Student: The target is an immunoglobulin V-set domain-containing protein from Carangaria.

Target sequence: MSPWFSFVALTLVEMQTLNIIGHVGKRVSFVCSDWNAWTNVKSNVKYLCISPCKADKHIIIKAESGRTKRKDRIELINRGQDLFVSITHLQMSDSKKYFCGVERTGPDLLREVNLKVTDGKFEFSILISTKYHPFVKK

Starting minibinder sequence: QQQQQERQFNFDEFKEFAKIFFKDLSDKVMEIIEKIVKEQKMSKNEAFQLLNFADDLEDEEEAIEFLREIYKLLNQ

A model of the two together, with the target as the first chain:
């Protein structure tokens, strides 16, 4: 295996969809980062968009660089290279595909986010067993 | 430049955002989360997911017990 990751493996890591799990009535937060390029997006407007994110009507909320914006149950913090997102009082209907976006002169940069809202406790076991330690099956 | 971007989201910044989004989390819970995140070298989103799960447990004692069990499991 080469000393550096293969181009395919590195590309998949950078382009991999964020999969966020939340519970009904609770809240979640996540960060969109590692935009598809070595592009400096520190000064850019960033936004949260509902799939398919192909028109302005799909944009839920946007924030200028350095700003915090709040709309309904969503809080957006645009800081540095990142977009921080919080959604409160989760509902089953919040389970959908979103995009984090960066406005720029050329085509916008998008990061795909899947939010799954559940009502079950077994999600802790799934997270532990698959993400942190395969031997944690108790 | 990727090292610079990752450095910008260090543990101090994580803690700042955790207090912003989860104002009612106790300092004790946050201390345990920070310890786990630092020792396990968690990614930003892994740290946020740990935070989300701890926050789901509205009772402070339940959250502390959850985090202690996670810590034990990760150190086996």
């Amino acid at each position: 295996m080469s000393p550096w990751f293969s181009f395919v493996a590195l590309t998949l890591v950078e382009m991999q969809t964020l999969n966020i799990i939340g519970h009904v009535g609770k809240r979640v937060s996540f960060v969109c980062s590692d935009w598809n390029a070595w592009t400096n997006v520190k000064s850019n407007v960033k936004y949260l968009c509902i799939s398919p994110c192909k028109a302005d009507k799909h944009i839920i909320i946007k924030a200028e660089s350095g700003r915090t914006k709040r709309k309904d149950r969503i809080e957006l913090i645009n800081r540095g290279q990142d977009l921080f997102v919080s959604i409160t009082h989760l509902q089953m209907s919040d389970s959908k595909k979103y995009f984090c976006g960066v406005e720029r002169t050329g085509p916008d940069l998008l990061r795909e986010v899947n939010l799954k809202v559940t009502d079950g406790k077994f999600e802790f076991s799934i997270l532990i067993s698959t993400k942190y330690h395969p031997f944690v099956k108790k | 430049q990727q090292q610079q971007q990752e450095r910008q989201f260090n543990f101090d910044e994580f803690k700042e955002f955790a207090k912003i989004f989860f104002k009612d989390l106790s300092d004790k819970v946050m201390e345990i989360i920070e310890k786990i995140v630092k020792e396990q070298k968690m990614s930003k989103n892994e740290a946020f997911q740990l935070l989300n799960f701890a926050d789901d447990l509205e009772d402070e004692e339940e959250a502390i017990e959850f985090l202690r069990e996670i810590y034990k499991l990760l150190n086996q």

All structures and binding effects discussed here are computed predictions rather than measurements.

What happens in the first round, with the binder swaps N45E and F48E?

Tutor: The pair is predicted to bind worse, so the starting design stays. Binder Phe48 lies against target Ser29, Phe30, Val31 and Phe84, whereas Glu48 reaches only Phe30 and Val31. Glu45 gains a salt bridge to target Arg111 but gives up Asn45's hydrogen bond to the Val31 backbone, which Glu48 now makes. The new polar contacts may not repay the lost aromatic packing, though either swap could be responsible.

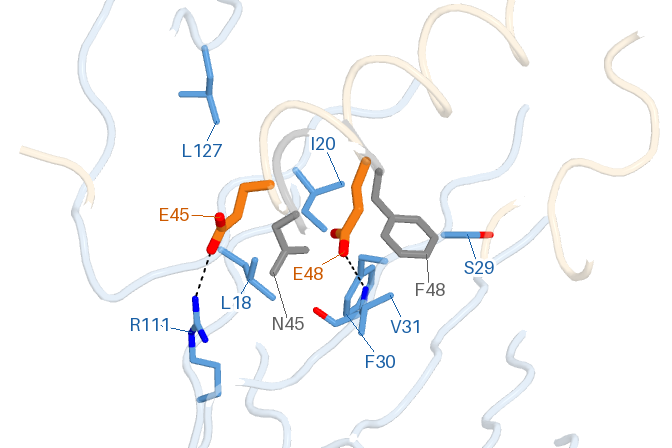
F48E and N45E near target Leu18, Phe30, Val31 and Arg111, with old side chains gray, new ones orange and target residues blue. In every panel, a dashed line is a polar contact in that particular model; the discussion ignores those that don't recur across predictions.

Student: What about N52K?

Tutor: Predicted binding is greatly reduced. Binder Asn52 touches target Val28 and hydrogen-bonds to the backbone of Ser29. With lysine, the binder cannot be placed reliably. A short amide plausibly suits this exposed backbone better than a long, charged side chain.

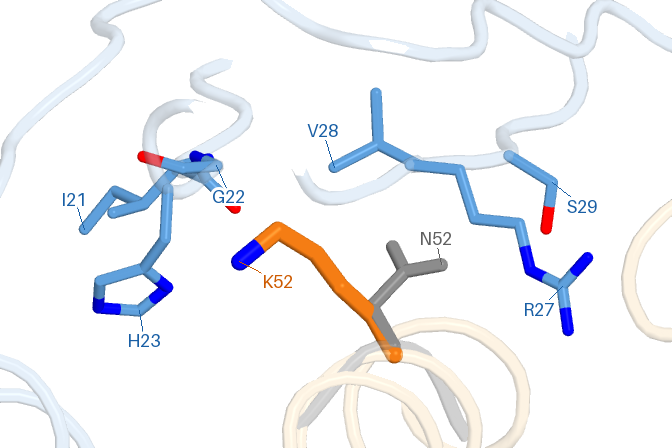
N52K laid onto the earlier design's pose, near target Arg27, Val28 and Ser29.

Student: And F48W with D56E?

Tutor: That variant is predicted to bind far worse. Originally, binder Phe48 covers the target patch around Val31 and Phe84, while Asp56 hydrogen-bonds to target His23 and touches Lys26. Both replacements are larger and might crowd their sites, but there is no trustworthy bound arrangement to check this against.

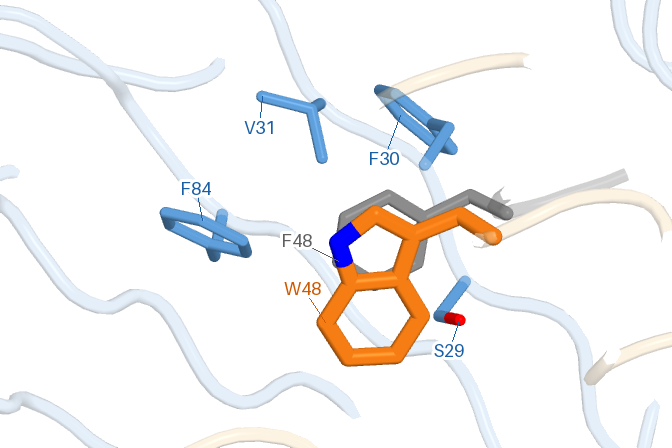
F48W with target Ser29, Phe30, Val31 and Phe84.

Student: How do E16Q and I20D fare?

Tutor: They are computed to be strongly unfavorable, again without a dependable pose. In the binder's first helix, Glu16 forms a salt bridge with target Arg79, and Ile20 rests on target Ile77. The swaps neutralize the glutamate and put a charge where a hydrophobic contact sits, and either could be costly.

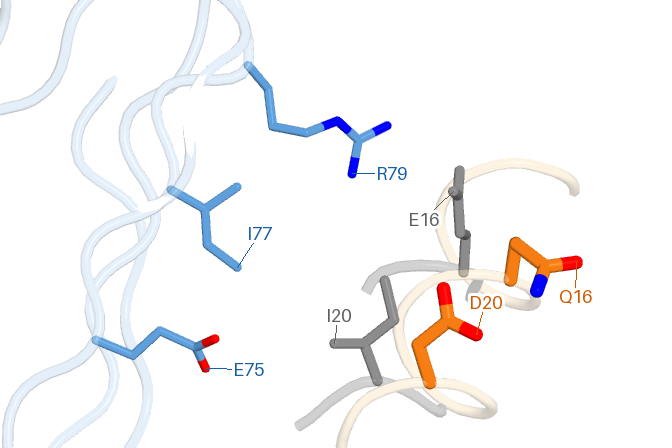
I20D and E16Q near target Glu75, Ile77 and Arg79.

Student: What do R7K and D56A do?

Tutor: Predicted binding is improved, and both swaps carry forward into the best design so far. Binder position 7, in a loop, has no lasting target contact with either side chain. In the third helix, Ala56 loses aspartate's hydrogen bond to target His23 but still touches His23 and Lys26, and the binder shifts. Alanine may avoid the cost of stripping water from a carboxylate, although the pairing prevents crediting it alone.

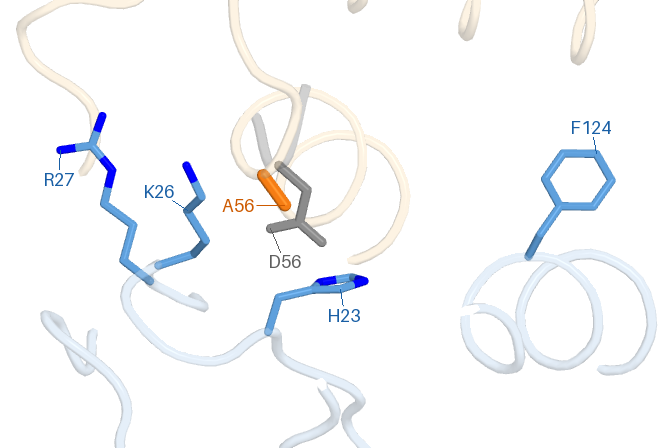
D56A beside target His23, Lys26, Arg27 and Phe124.

Student: On that design, what comes of I20T and D24N?

Tutor: Predicted binding drops sharply, so neither is kept. In the best design so far, binder Ile20 meets target Ile77, and the loop residue Asp24 forms a salt bridge with target Arg27. Neither Thr20 nor Asn24 holds a steady contact. Losing hydrophobic packing and a charge pair together may explain the drop.

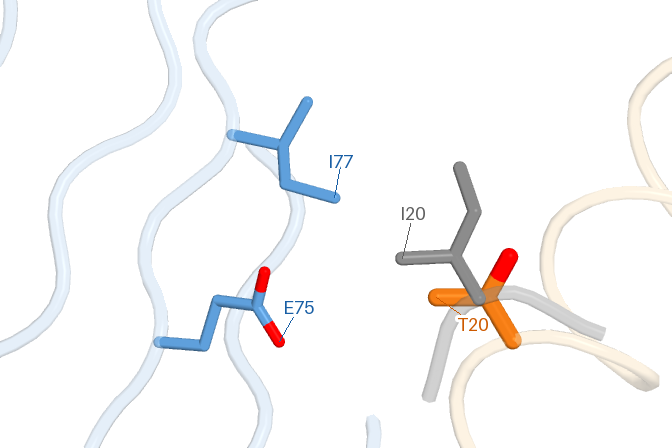
I20T near target Glu75 and Ile77.

Student: What about F22M with K28E?

Tutor: Predicted binding is essentially unchanged, and the swaps are not adopted. The binder's loop residue Phe22 touches target Arg27 and Ser29, while Met22 retains only Arg27. Binder position 28, in the second helix, makes no persistent contact before or after. This suggests that the ring at 22 is dispensable.

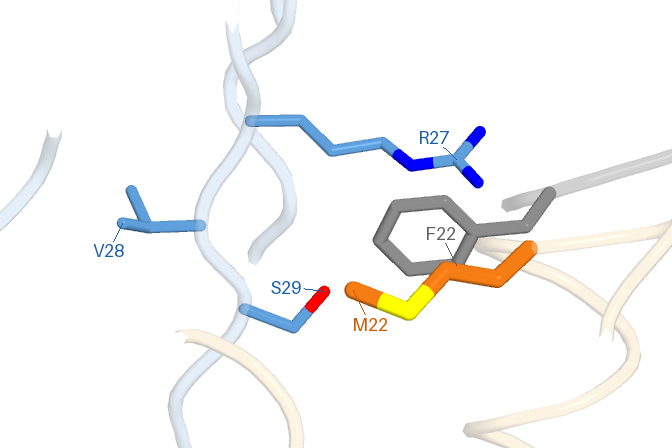
F22M with target Arg27, Val28 and Ser29.

Student: What does Q49M do on its own?

Tutor: It is predicted to bind worse. Binder Gln49, in the third helix, only grazes target Asn19, Ile20, Ile21 and Leu127, and Met49 finds no stable partner. As the binder moves, its Phe48 loses target Phe30, and its Phe53 trades target His23 and Leu127 for Ile128. The cost may come from that repositioning.

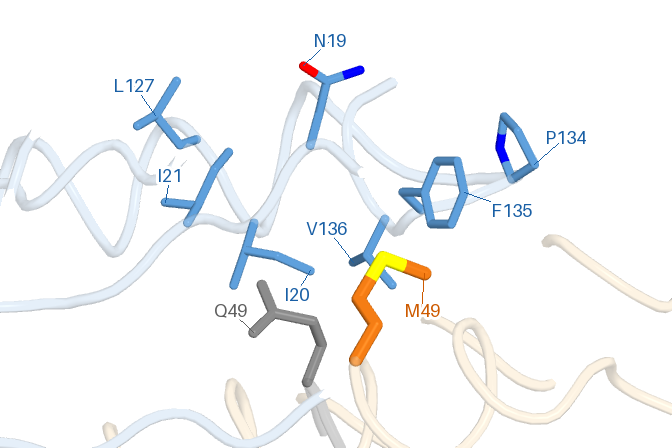
Q49M near target Asn19, Ile20, Ile21, Leu127 and Phe135.

Student: And Q49W at the same position?

Tutor: This too is computed to be unfavorable, so Gln49 stays. Trp49 does settle against target Leu127 and Phe135, but binder Phe21 loses target Val85, and Phe53 loses target Ile21 and His23. Both hydrophobic replacements move the binder, which suggests that a lightly touching polar residue better suits its overall seating.

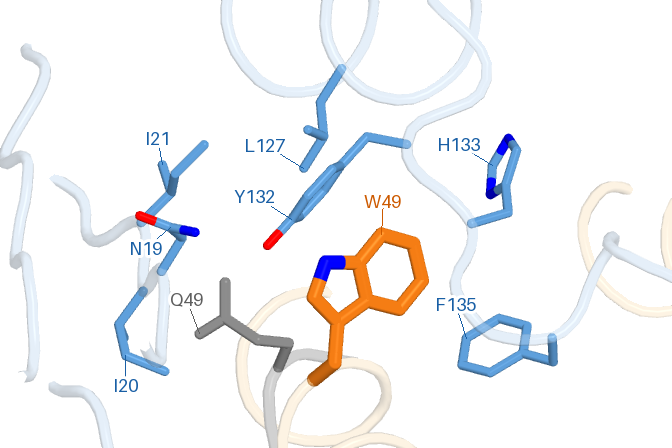
Q49W near target Ile20, Ile21, Leu127, Tyr132 and Phe135.

Student: How does the round with F21M go?

Tutor: Predicted binding is reduced. Binder Phe21, in the first helix, spans target Ser29, Glu75, Ile77, Phe84, Val85 and Ser86. Met21 no longer reaches Ser29 or Glu75, and neighboring Ile20 comes away from target Ile77. Since this swap is made alone, it points to the broad, flat ring covering these strands better than a flexible chain.

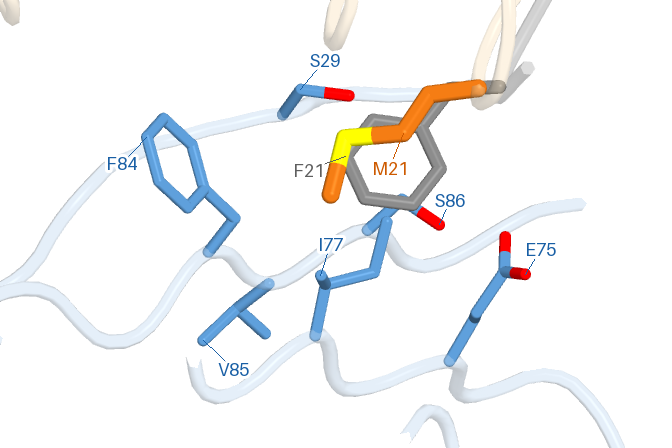
F21M with target Ser29, Glu75, Ile77, Phe84, Val85 and Ser86.

Student: What about F21Y together with D24K?

Tutor: The combination is predicted to bind worse. Binder Tyr21 hydrogen-bonds to target Glu75 and, through its backbone, to Arg27, but leaves Ser29, Phe84, Val85 and Ser86. Lys24 loses aspartate's salt bridge to target Arg27 and sits near the similarly charged target Lys26. Both the displaced ring and charge repulsion could contribute.

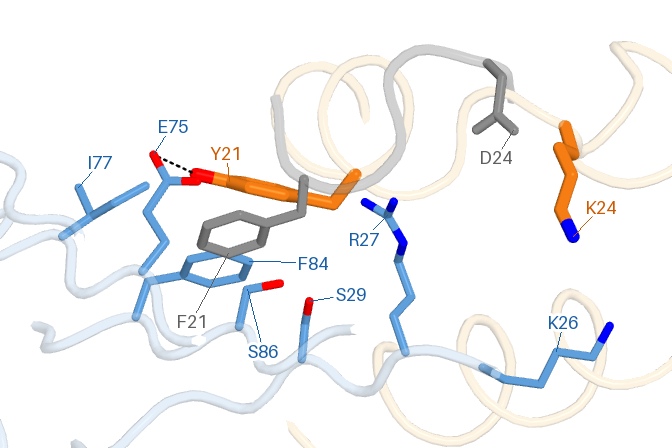
F21Y and D24K near target Lys26, Arg27, Glu75, Ile77 and Phe84.

Student: And F21P with F53I?

Tutor: Predicted binding is much reduced. Binder Pro21 merely brushes target Arg27, Ser29 and Ser86, and Ile53 keeps none of Phe53's packing against target Ile21, His23 and Leu127. Proline lacks phenylalanine's reach and can distort a helix, making it a likely contributor, though this round does not separate the swaps.

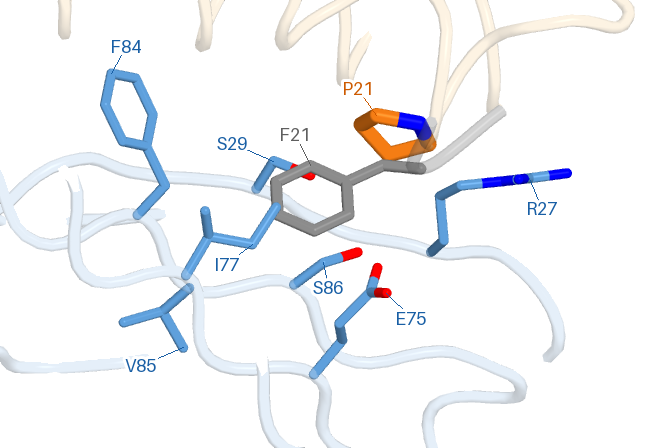
F21P near target Arg27, Ser29, Ile77, Phe84 and Ser86.

Student: What happens with Q1R?

Tutor: Predicted binding stays about the same, and the swap is left behind. Neither glutamine nor arginine at the binder's tip engages the target consistently. A salt bridge appears between binder Glu58 and target Lys26 as the pose moves, with no evident benefit.

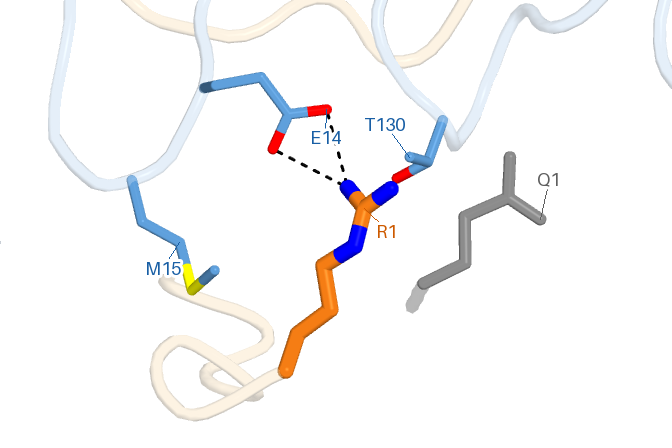
Q1R with the old binder laid onto the new pose, showing target Glu14, Met15 and Thr130.

Student: How about D24F and F48H?

Tutor: They are computed to be unfavorable. Binder His48 keeps the same target neighbors as Phe48 and adds a hydrogen bond to Ser29, so its contacts alone don't explain the result. Phe24, however, cannot make the salt bridge to target Arg27, and binder Ile20 and Phe21 lose target Ile77 and Phe84, respectively. The cost could stem from either swap.

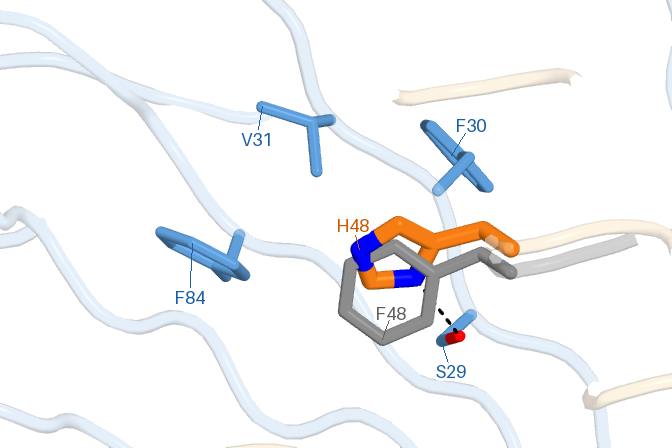
F48H with target Ser29, Phe30, Val31 and Phe84.

Student: What do F21L and I70N give?

Tutor: This design is predicted to bind worse. Binder Leu21 loses the ring's broad packing and makes only a hydrogen bond from its backbone to target Arg27. In the fourth helix, Asn70 touches target Phe124, as Ile70 does. Binder Glu16 also loses its salt bridge to target Arg79. This fits a preference for phenylalanine at 21, although Asn70 may share the cost.

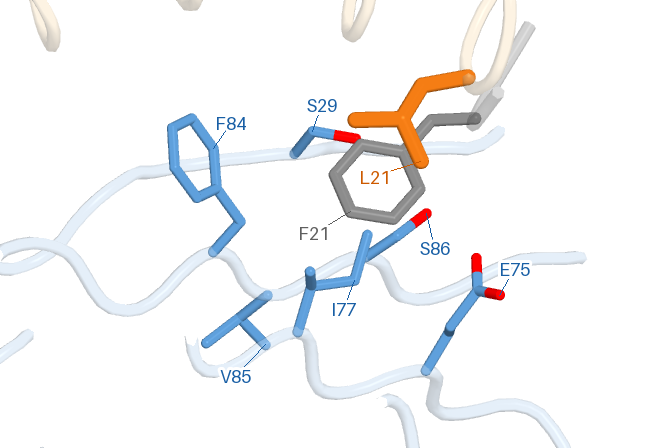
F21L near target Ser29, Glu75, Ile77 and Phe84.

Student: And L73I?

Tutor: It is computed to be roughly neutral and is not kept. Binder position 73, in the fourth helix, has no sustained target contact as leucine or isoleucine, which is consistent with little effect.

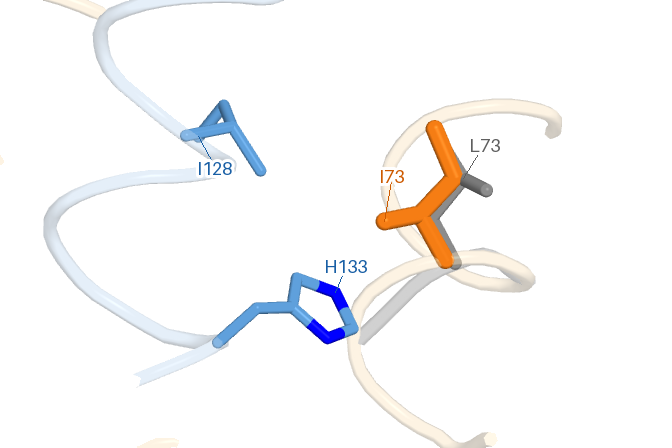
L73I with the old binder laid onto the new pose, showing target Ile128 and His133.

Student: What about E46D with L50F?

Tutor: Predicted binding is about unchanged, so the best design so far stands. Binder Glu46 and Leu50, in the third helix, only skim the target around Leu127. Both replacements lie against target Tyr132, and Asp46 hydrogen-bonds to it. Meanwhile, binder Ile20 loses target Ile77, and Phe53 trades target His23 and Leu127 for Ile128, so gains and losses may cancel.

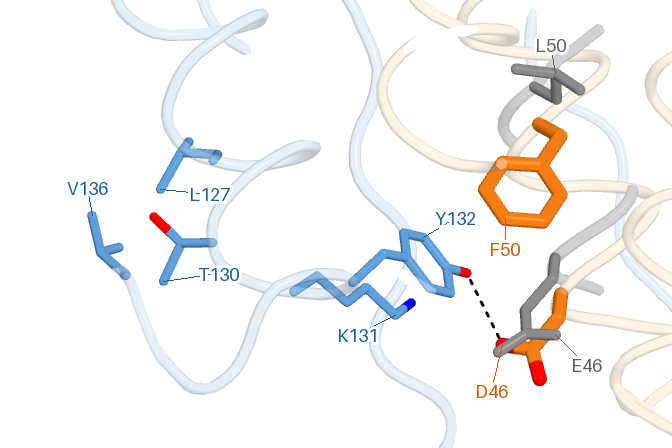
E46D and L50F near target Leu127, Thr130, Lys131 and Tyr132.

Student: How does F17I fare?

Tutor: It is predicted to bind better and joins the best design so far. In the first helix, binder Phe17 touches target Ile77, Arg79 and Phe84. Ile17 keeps the hydrophobic partners and drops Arg79, while binder Phe53 loses target His23. These losses don't themselves explain the gain, but a smaller, branched side chain may fit more comfortably against Ile77 and Phe84.

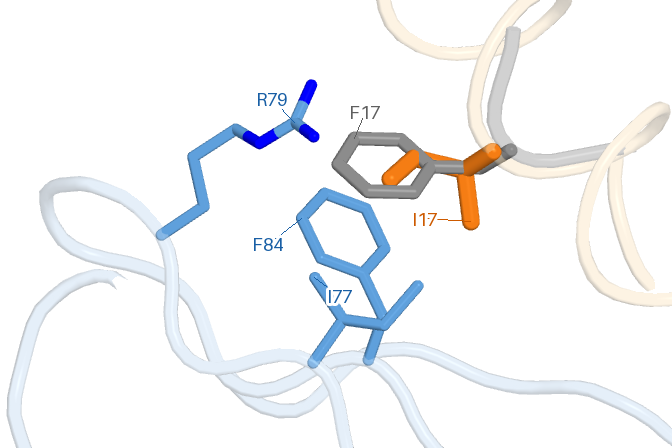
F17I with target Ile77, Arg79 and Phe84.

Student: What does F53E do on that background?

Tutor: Predicted binding is much the same, so Phe53 stays. Its ring contacts target Ile21, Phe122 and Phe124, whereas Glu53 touches Phe124 and His23 and hydrogen-bonds to the histidine. The polar contact may compensate for the lost packing.

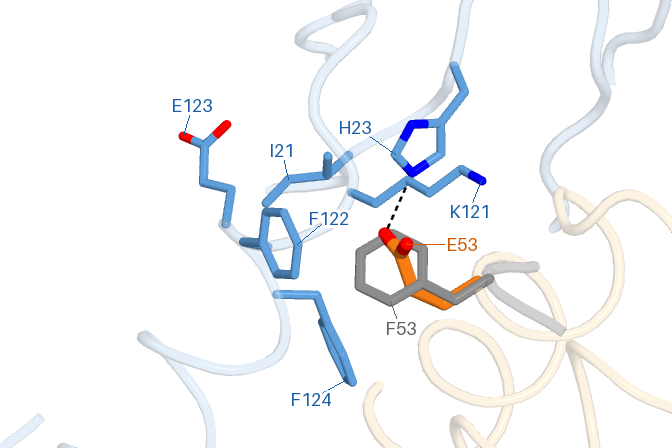
F53E near target Ile21, His23, Phe122 and Phe124.

Student: Which design comes out best overall?

Tutor: The one carrying R7K, F17I and D56A. It is predicted to bind far better than the starting design, and its interface is modelled with confidence.

Final sequence: QQQQQEKQFNFDEFKEIAKIFFKDLSDKVMEIIEKIVKEQKMSKNEAFQLLNFADALEDEEEAIEFLREIYKLLNQ

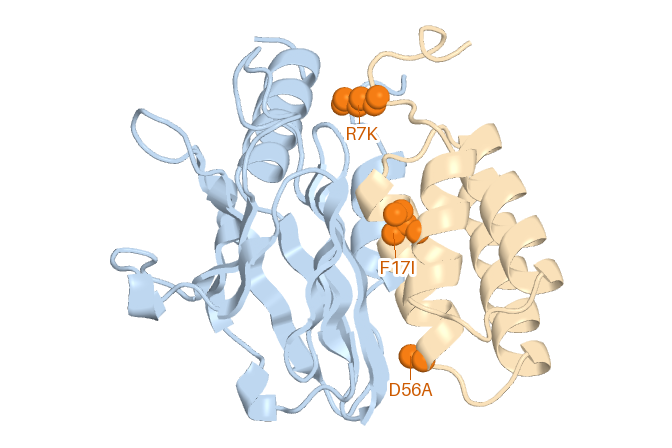
The whole final complex, with the target pale blue, the binder pale orange and side chains that differ from the start as orange spheres.

Student: So what does this target want from a binder?

Tutor: The predictions favor hydrophobic coverage of the target strands around Val31, Ile77 and Phe84, supplied by binder positions 17, 20, 21 and 48. Single swaps support isoleucine over phenylalanine at 17 and phenylalanine over methionine at 21. Ile20 and Phe48 also look worth keeping, though that evidence comes from paired swaps.

Beside this patch, the predictions favor Gln49 and the short amide of Asn52, which hydrogen-bonds to the backbone of target Ser29, much as binder Asn45 does to Val31. The final model also has salt bridges from binder Glu16, Lys44, Glu46 and Asp55 to target Arg79, Asp82, Lys131 and Arg27, respectively, though none is tested alone. Binder position 56 accommodates a small alanine, while 1, 22, 53 and 73 each accept a replacement with little predicted effect.

The predictions argue against replacing Phe21, putting lysine at 52, or placing methionine or tryptophan at 49. More tentatively, they disfavor polar residues at 20 or 48, tryptophan at 48, and removing the acid at 24. A new contact does not guarantee better predicted binding, especially when the binder shifts and loses packing elsewhere.